User: The target is an excisionase family DNA binding protein from Frigoribacterium sp. PhB24: MTKMLESTVGESSCTLGATEVGAQLGLSAATINAWAKTNRMPAYRIRRSWLVLRVEFEAWVASTSTVPGQSSSTWPDPLASLPPYLSLNATAKVLRVSVPTLGQMLTQGDMPHLDLGSRKRISLDALRTFLDSVRNDGPRVL
The starting design is a 67-residue minibinder: MSEEELEKYSEKEKAFILSLLLESLEENGMTVDEFMDSIKESFLEDYGEAFYEYMKRMLRERVEAQA

Predicted starting complex, target first:
């Protein structure tokens, strides 16, 4: 219920979609998608959608300040909240895709996975490598 | 149910997707209906309604067979 949503708001997700980014800036998702496509902000192409890393977004917003230096040096790892090995559910949630879509991505070789019998795991290192491979050419602010 | 839409996917692909859904369901502790509802929008975007309903039925049958 609403109590659960409030308890997770500050910890909810290390990733944002275009609608959520737009809501934070008072802009439409269409504007955010256009910015991602034209490398105006750092973003990651996941299938037909754009994904934004929350910490990288915050650093990018800070870097657009008219006062230089606010973007320096203290930003945490955008994926710091994630365990070294992720379940399918956790990986799908981070990437904002369905589990079957993640399965297609694994089959297509987008990232390796560990097969532990009846369970699959994606290492955090594999997830980082995949995200790096689908990053646009937006500003490097971290 | 559109046979054309379901025939886009081989039996190997269907079995793979079902195994992923079953693994995810087991790790979540949700009912089949709760789980499938939680992924519905993304699922429909990628696979369409016919395949969603097919997989929901297959997952339900698999869970019932294990009970």
């Amino acid at each position: 219920m609403t109590k659960m949503l409030e308890s997770t708001v500050g910890e909810s997700s290390c990733t944002l979609g275009a609608t959520e980014v737009g809501a934070q800036l008072g802009l439409s998702a269409a504007t955010i998608n256009a910015w991602a496509k034209t490398n105006r902000m750092p973003a990651y192409r996941i299938r037909r959608s754009w994904l934004v890393l929350r910490v990288e977004f915050e650093a990018w917003v800070a870097s657009t300040s008219t006062v230089p230096g606010q973007s320096s040096s203290t930003w945490p790892d955008p994926l710091a909240s994630l365990p070294p090995y992720l379940s399918l559910n956790a990986t799908a949630k981070v990437l904002r895709v369905s589990v079957p879509t993640l399965g297609q991505m694994l089959t297509q070789g987008d990232m390796p996975h560990l097969d532990l019998g009846s369970r699959k795991r994606i290492s955090l290192d594999a997830l980082r490598t995949f995200l790096d491979s689908v990053r646009n050419d937006g500003p490097r602010v971290l | 149910m559109s046979e054309e839409e379901l025939e886009k996917y081989s039996e190997k692909e269907k079995a793979f997707i079902l195994s992923l859904l079953l693994e995810s369901l087991e790790e979540n502790g949700m009912t089949v209906d709760e789980f499938m509802d939680s992924i519905k929008e993304s699922f429909l975007e990628d696979y369409g309604e016919a395949f969603y309903e097919y997989m929901k039925r297959m997952l339900r049958e698999r869970v019932e067979a294990q009970a």
Where do they meet?

Expert: Binder helix 2 lies against target Leu88, Asn89, Pro100 and Gly103, and a basic strand carrying Arg119, Lys120 and Arg121. Binder helix 3 meets target Ser98, Pro100, Thr101 and Gln104. All structures and effects on binding here are computed, not measured. Each step modifies the baseline, the best design so far.

User: Does the S24N variant retain less affinity than the starting design?

Expert: Yes, it is predicted to retain less, so the baseline stays. Binder Ser24, in helix 2, hydrogen-bonds to target Asn89 through both side chain and backbone. Asparagine may be too bulky there, but the variant has no reliable pose to confirm that.

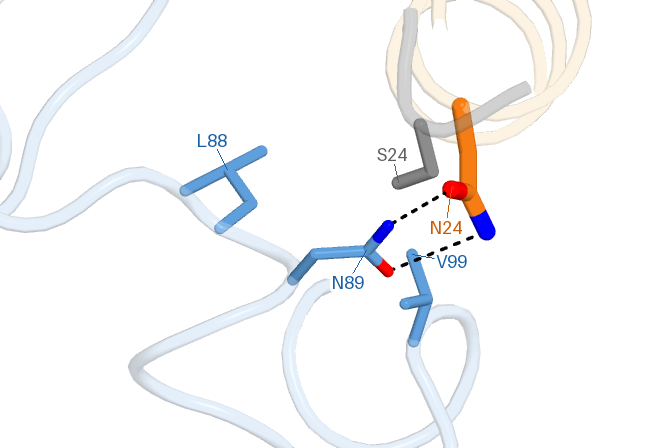
S24N near target Leu88, Asn89 and Val99, with the old side chain gray, the new one orange and target residues blue. The close-ups each come from a single predicted structure, whose polar contacts are dashed; only those that persist from model to model count as bonds in the text.

User: Is F16Q+E23S tolerated without loss of affinity?

Expert: No, predicted affinity is lost, and both changes are dropped. In helix 2, binder Phe16 rests on target Gly103, while binder Glu23 forms salt bridges with target Lys120 and Arg121. The new contacts are uncertain; losing either the ring or the charge could be responsible.

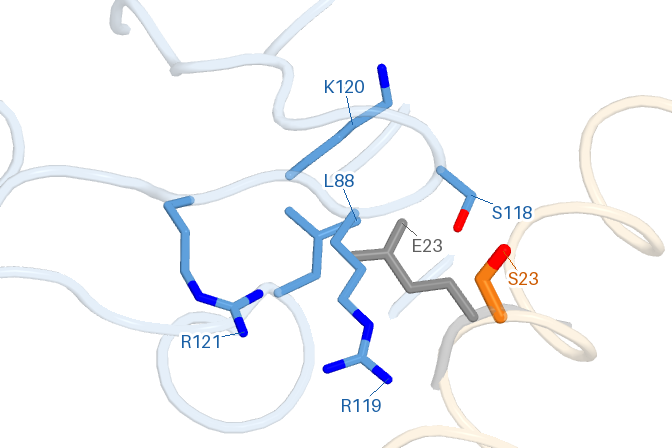
E23S beside target Leu88, Arg119, Lys120 and Arg121.

User: Is E27P+Y47F likely to be harmful to binding?

Expert: Yes, it is predicted to be harmful, so the baseline holds. Binder Glu27 pairs with target Arg119 and Arg121, and binder Tyr47 hydrogen-bonds to target Gln104 and the Pro100 backbone. No dependable pose emerges, but proline removes a charge and may bend helix 2, while phenylalanine lacks tyrosine's hydroxyl.

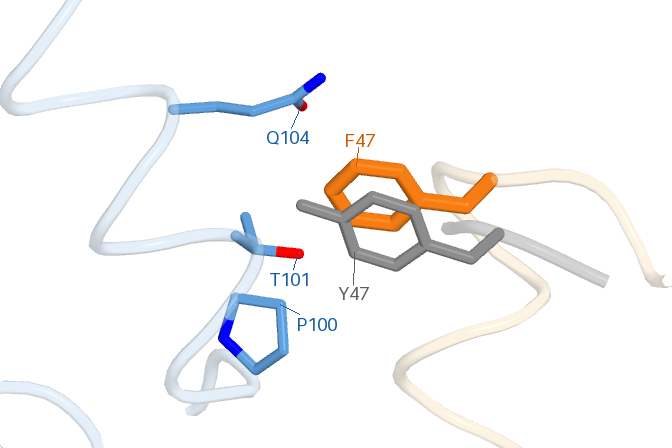
Y47F with target Pro100, Thr101 and Gln104.

User: How does I17L+S42Q stack up against the baseline?

Expert: Far ahead in predicted binding, and it becomes the baseline. Binder Leu17 touches target Pro100, as isoleucine did. In helix 3, binder Ser42 only leaned on target Ser98, whereas the longer Gln42 also hydrogen-bonds to target Ser98 and Thr101. Binder Tyr47 loses its hold on target Pro100. The new bonds may help, but neither change is tested alone.

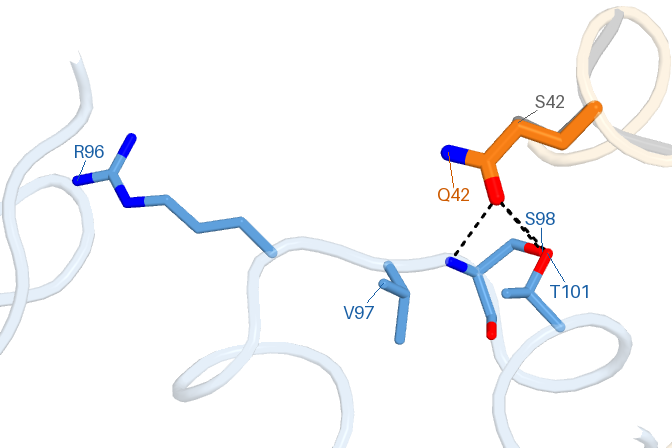
S42Q near target Ser98 and Thr101, with the old binder laid onto the new pose.

User: Does S24P+I39M improve or worsen binding?

Expert: It greatly worsens predicted binding and is discarded. Binder Pro24 keeps the backbone bond to target Asn89 but loses serine's side-chain bond. Binder Met39, in helix 3, touches target Ser98 and Pro100 as isoleucine did. Binder Ser19 and Glu23 lose contacts with target Lys120, so proline may distort helix 2, though its effect is not isolated.

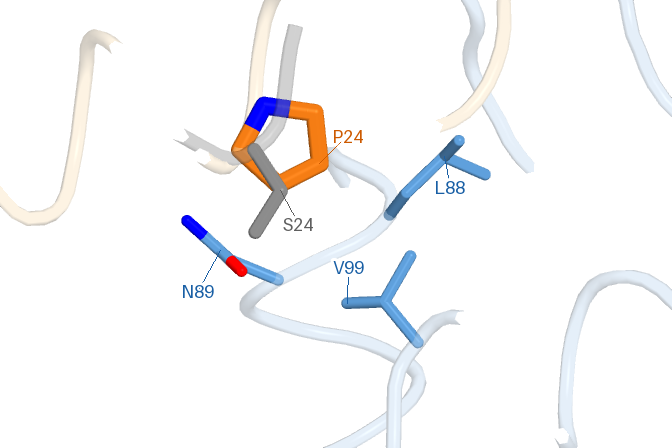
S24P with target Leu88, Asn89 and Val99.

User: Does the L18P+S24A variant retain less affinity than the baseline?

Expert: Yes, far less by prediction, so neither change stays. Binder Leu18 has no lasting target contact, but proline could disrupt its helix. Binder Ala24 lacks the hydroxyl that bonds to target Asn89. Without a trustworthy pose, both explanations remain inferences.

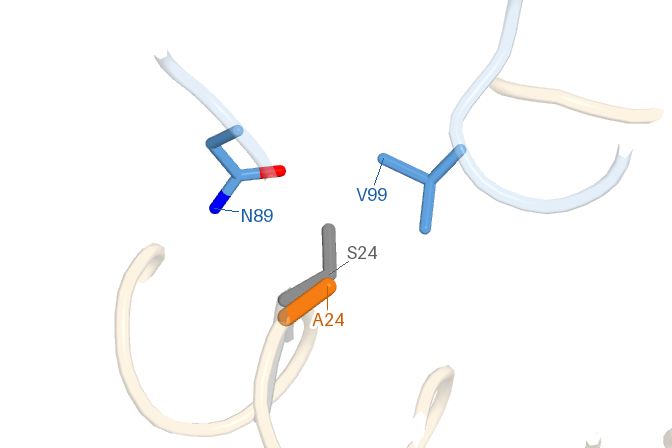
S24A beside target Asn89 and Val99.

User: Is F16L+L20G tolerated without loss of affinity?

Expert: No, modelled affinity falls sharply, and the baseline stands. Binder Phe16 now lies against target Lys120, and binder Leu20 against target Leu88 and Lys120. The variant's placement is unclear, but both changes shrink the hydrophobic surface, and glycine may loosen helix 2.

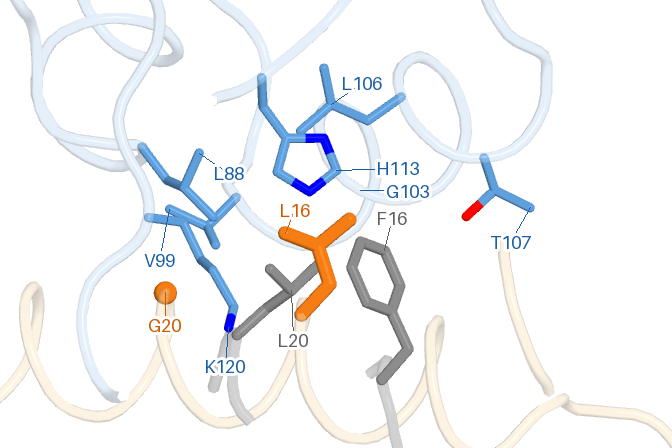
F16L+L20G with target Leu88, Gly103 and Lys120.

User: Is Y47M likely to harm binding?

Expert: Yes, harm is predicted, so tyrosine stays. Binder Met47 touches target Pro100 and Gln104 but gives up tyrosine's hydrogen bond to the latter. The added packing seems a poor substitute for the ring and its hydroxyl.

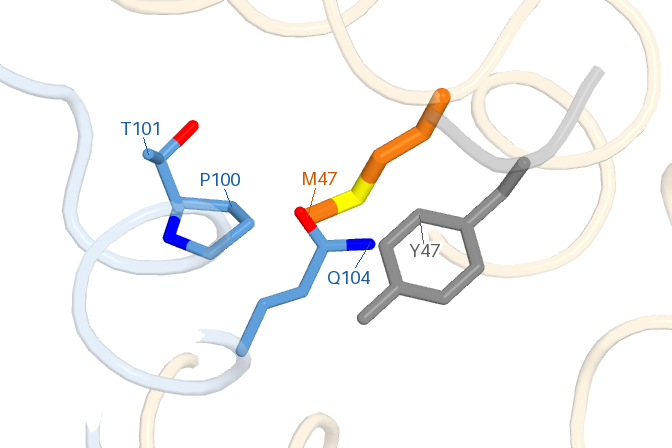
Y47M near target Pro100, Thr101 and Gln104.

User: How does E27Y compare with the baseline on binding?

Expert: It is predicted to fall far behind and is set aside. Binder Glu27 forms salt bridges with target Arg119 and Arg121, which neutral tyrosine cannot replace. The new pose is unresolved, but this lone change suggests that the basic patch favors an acid.

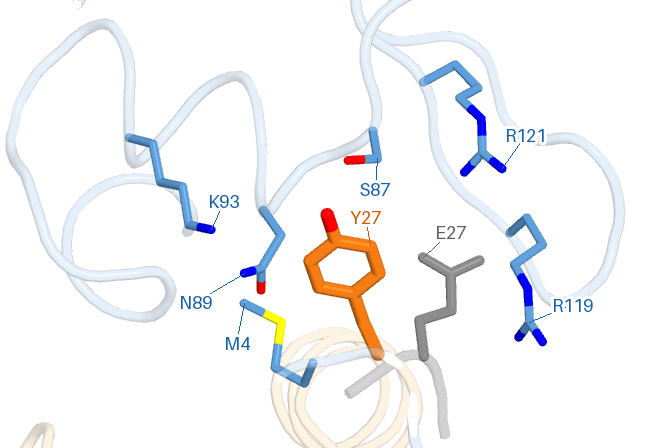
E27Y with target Asn89, Arg119 and Arg121.

User: Can you tell me whether L20M+Q42D improves or worsens binding?

Expert: It improves predicted binding, and both changes carry forward. Binder Met20 keeps leucine's contacts with target Leu88 and Lys120 and also reaches Val99, Leu102, Gly103 and Leu106. Its flexible chain plausibly suits this largely hydrophobic patch. Binder Asp42 still touches target Ser98 but loses glutamine's hydrogen bonds, while binder Glu45 and Asp46 gain contacts with target Arg48. The step does not separate the changes' contributions.

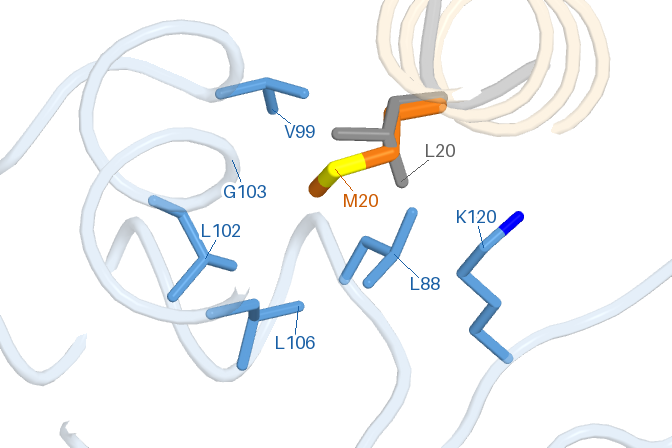
L20M among target Leu88, Val99, Leu102, Gly103, Leu106 and Lys120.

User: Does S24K+D42E retain less affinity than this baseline?

Expert: Yes, far less is expected, so it is dropped. Binder Ser24 sits against target Asn89 and Val99, where lysine may not fit. Binder Glu42 lengthens the acid beside target Ser98. The variant cannot be placed reliably, leaving the cause open.

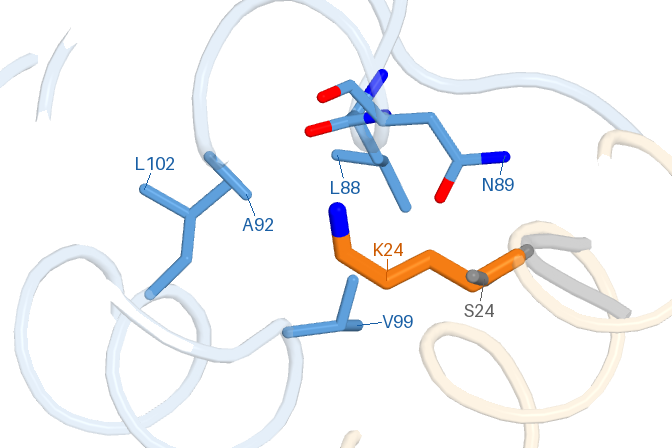
S24K near target Asn89 and Val99, with the variant laid onto the earlier design's pose.

User: Is F16Y+E23H tolerated with affinity intact?

Expert: No, much of the computed affinity is lost, and the baseline remains. Binder Phe16 nestles against target Leu106, His113 and Lys120, where an added hydroxyl might be awkward. Binder Glu23 forms a salt bridge with target Arg121 that histidine cannot make. Either could matter, and no convincing pose settles it.

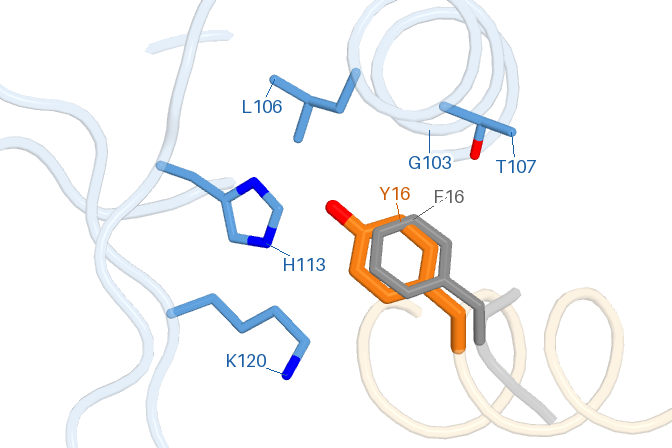
F16Y beside target Leu106, His113 and Lys120.

User: Is E26K+I39T likely to be harmful to binding?

Expert: No, it is predicted to be roughly neutral, and the baseline is unchanged. Binder Lys26 loses glutamate's salt bridge to target Arg119 and finds no steady partner. Binder Thr39 keeps isoleucine's contact with target Pro100 and adds Ser98. That bridge may be dispensable, or new hydrogen bonds to target Asn89 and Gln104 may compensate.

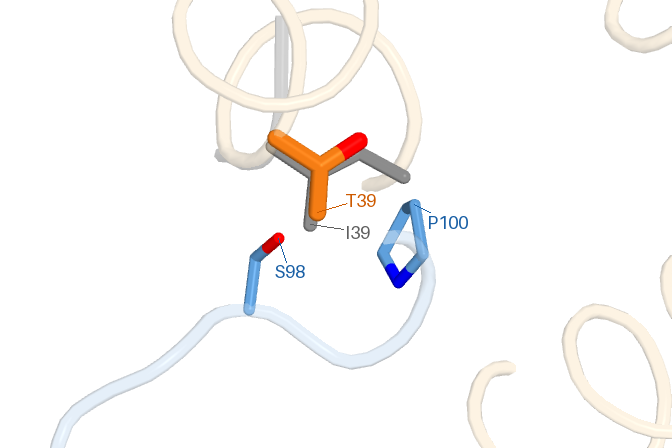
I39T with target Ser98 and Pro100.

User: How does D46Q stack up against the baseline?

Expert: It is ahead in predicted binding and becomes the baseline. In helix 3, binder Gln46 gives up aspartate's salt bridge to target Arg48, keeps a hydrogen bond to target Thr101 and adds one to Gln104. Binder Asp42 also gains hydrogen bonds to target Ser98 and Thr101. The longer amide, both donor and acceptor, seems to suit this polar patch.

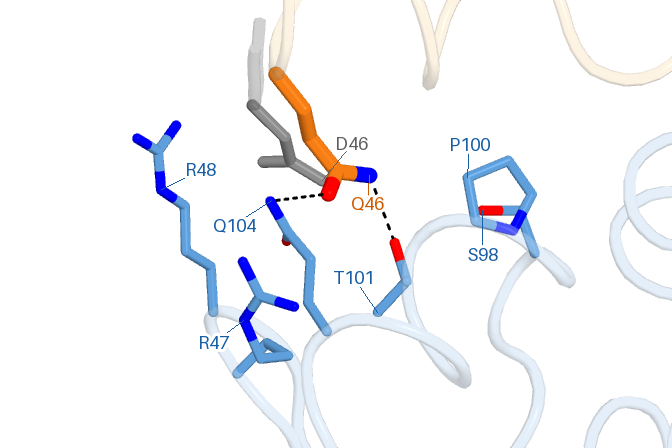
D46Q near target Arg48, Thr101 and Gln104.

User: Does M20Y+I39N improve or worsen binding?

Expert: It worsens predicted binding greatly and is not kept. Binder Tyr20 hydrogen-bonds to the backbone of target Val99 but loses methionine's contacts with target Leu106 and Lys120. Binder Asn39 still touches target Pro100. The rigid ring may fit poorly, or the polar amide may be a poor replacement for isoleucine.

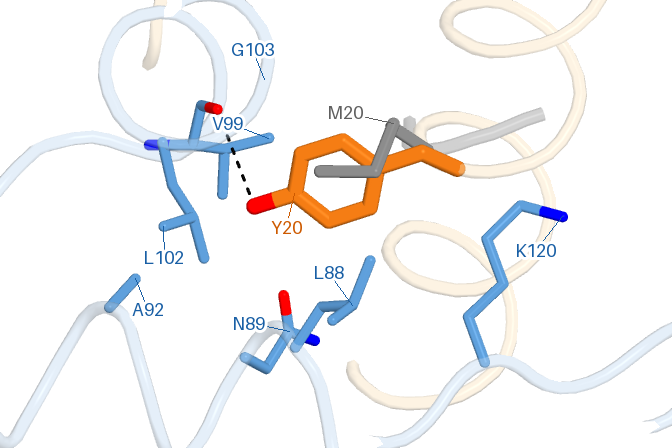
M20Y among target Leu88, Val99, Leu102 and Lys120.

User: Does E45F+Y47M retain less affinity than the baseline?

Expert: Yes, it is predicted to retain less, so the baseline holds. Binder Phe45 replaces glutamate's salt bridge to target Arg48 with simple packing. Binder Met47 again loses the hydrogen bond to target Gln104, and binder Gln46 loses its bonds to target Thr101 and Gln104. The thinner polar network probably contributes.

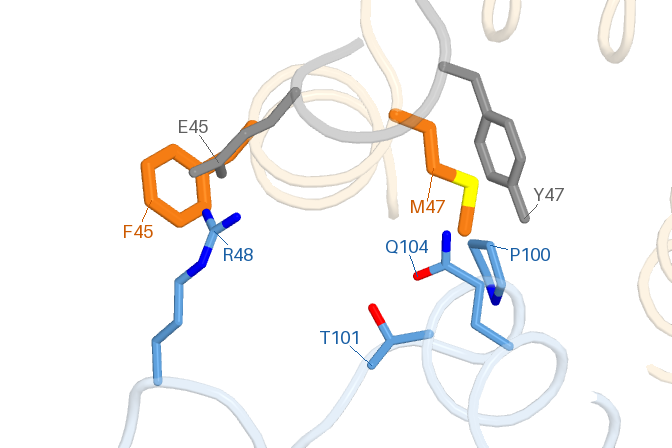
E45F+Y47M with target Arg48, Pro100, Thr101 and Gln104.

User: Which design is best overall?

Expert: The one carrying I17L+L20M+S42D+D46Q, which has a confidently modelled interface and is predicted to bind far better than the start: MSEEELEKYSEKEKAFLLSMLLESLEENGMTVDEFMDSIKEDFLEQYGEAFYEYMKRMLRERVEAQA

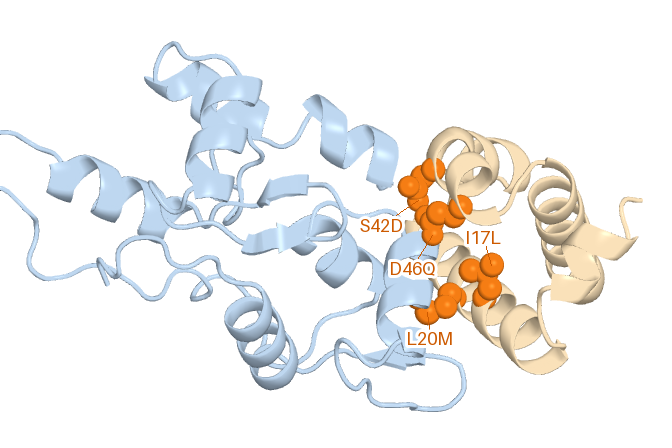
The final complex, with the target pale blue, the binder pale orange and side chains that differ from the start as orange spheres.

User: What does this target want from a binder?

Expert: On binder helix 2, the predictions favor hydrophobic side chains beside acids. Binder Phe16 and flexible Met20 cover the patch around target Gly103 and Leu106, while binder Leu17 and Leu21 meet target Pro100. Binder Glu23 and Glu27 face the basic strand, and small, polar Ser24 bonds to target Asn89.

On helix 3, they favor hydrogen bonding from binder Asp42, Gln46 and Tyr47 to the target's Ser98, Thr101 and Gln104 patch, with binder Ile39 and Phe43 against target Pro100. The evidence is clearest at binder positions 24, 27, 46 and 47, each changed alone.

The predictions disfavor replacing binder Ser24, Glu27 or Tyr47. Paired changes also caution, less directly, against removing the acid at binder position 23, placing tyrosine at position 20, or putting proline or glycine into helix 2.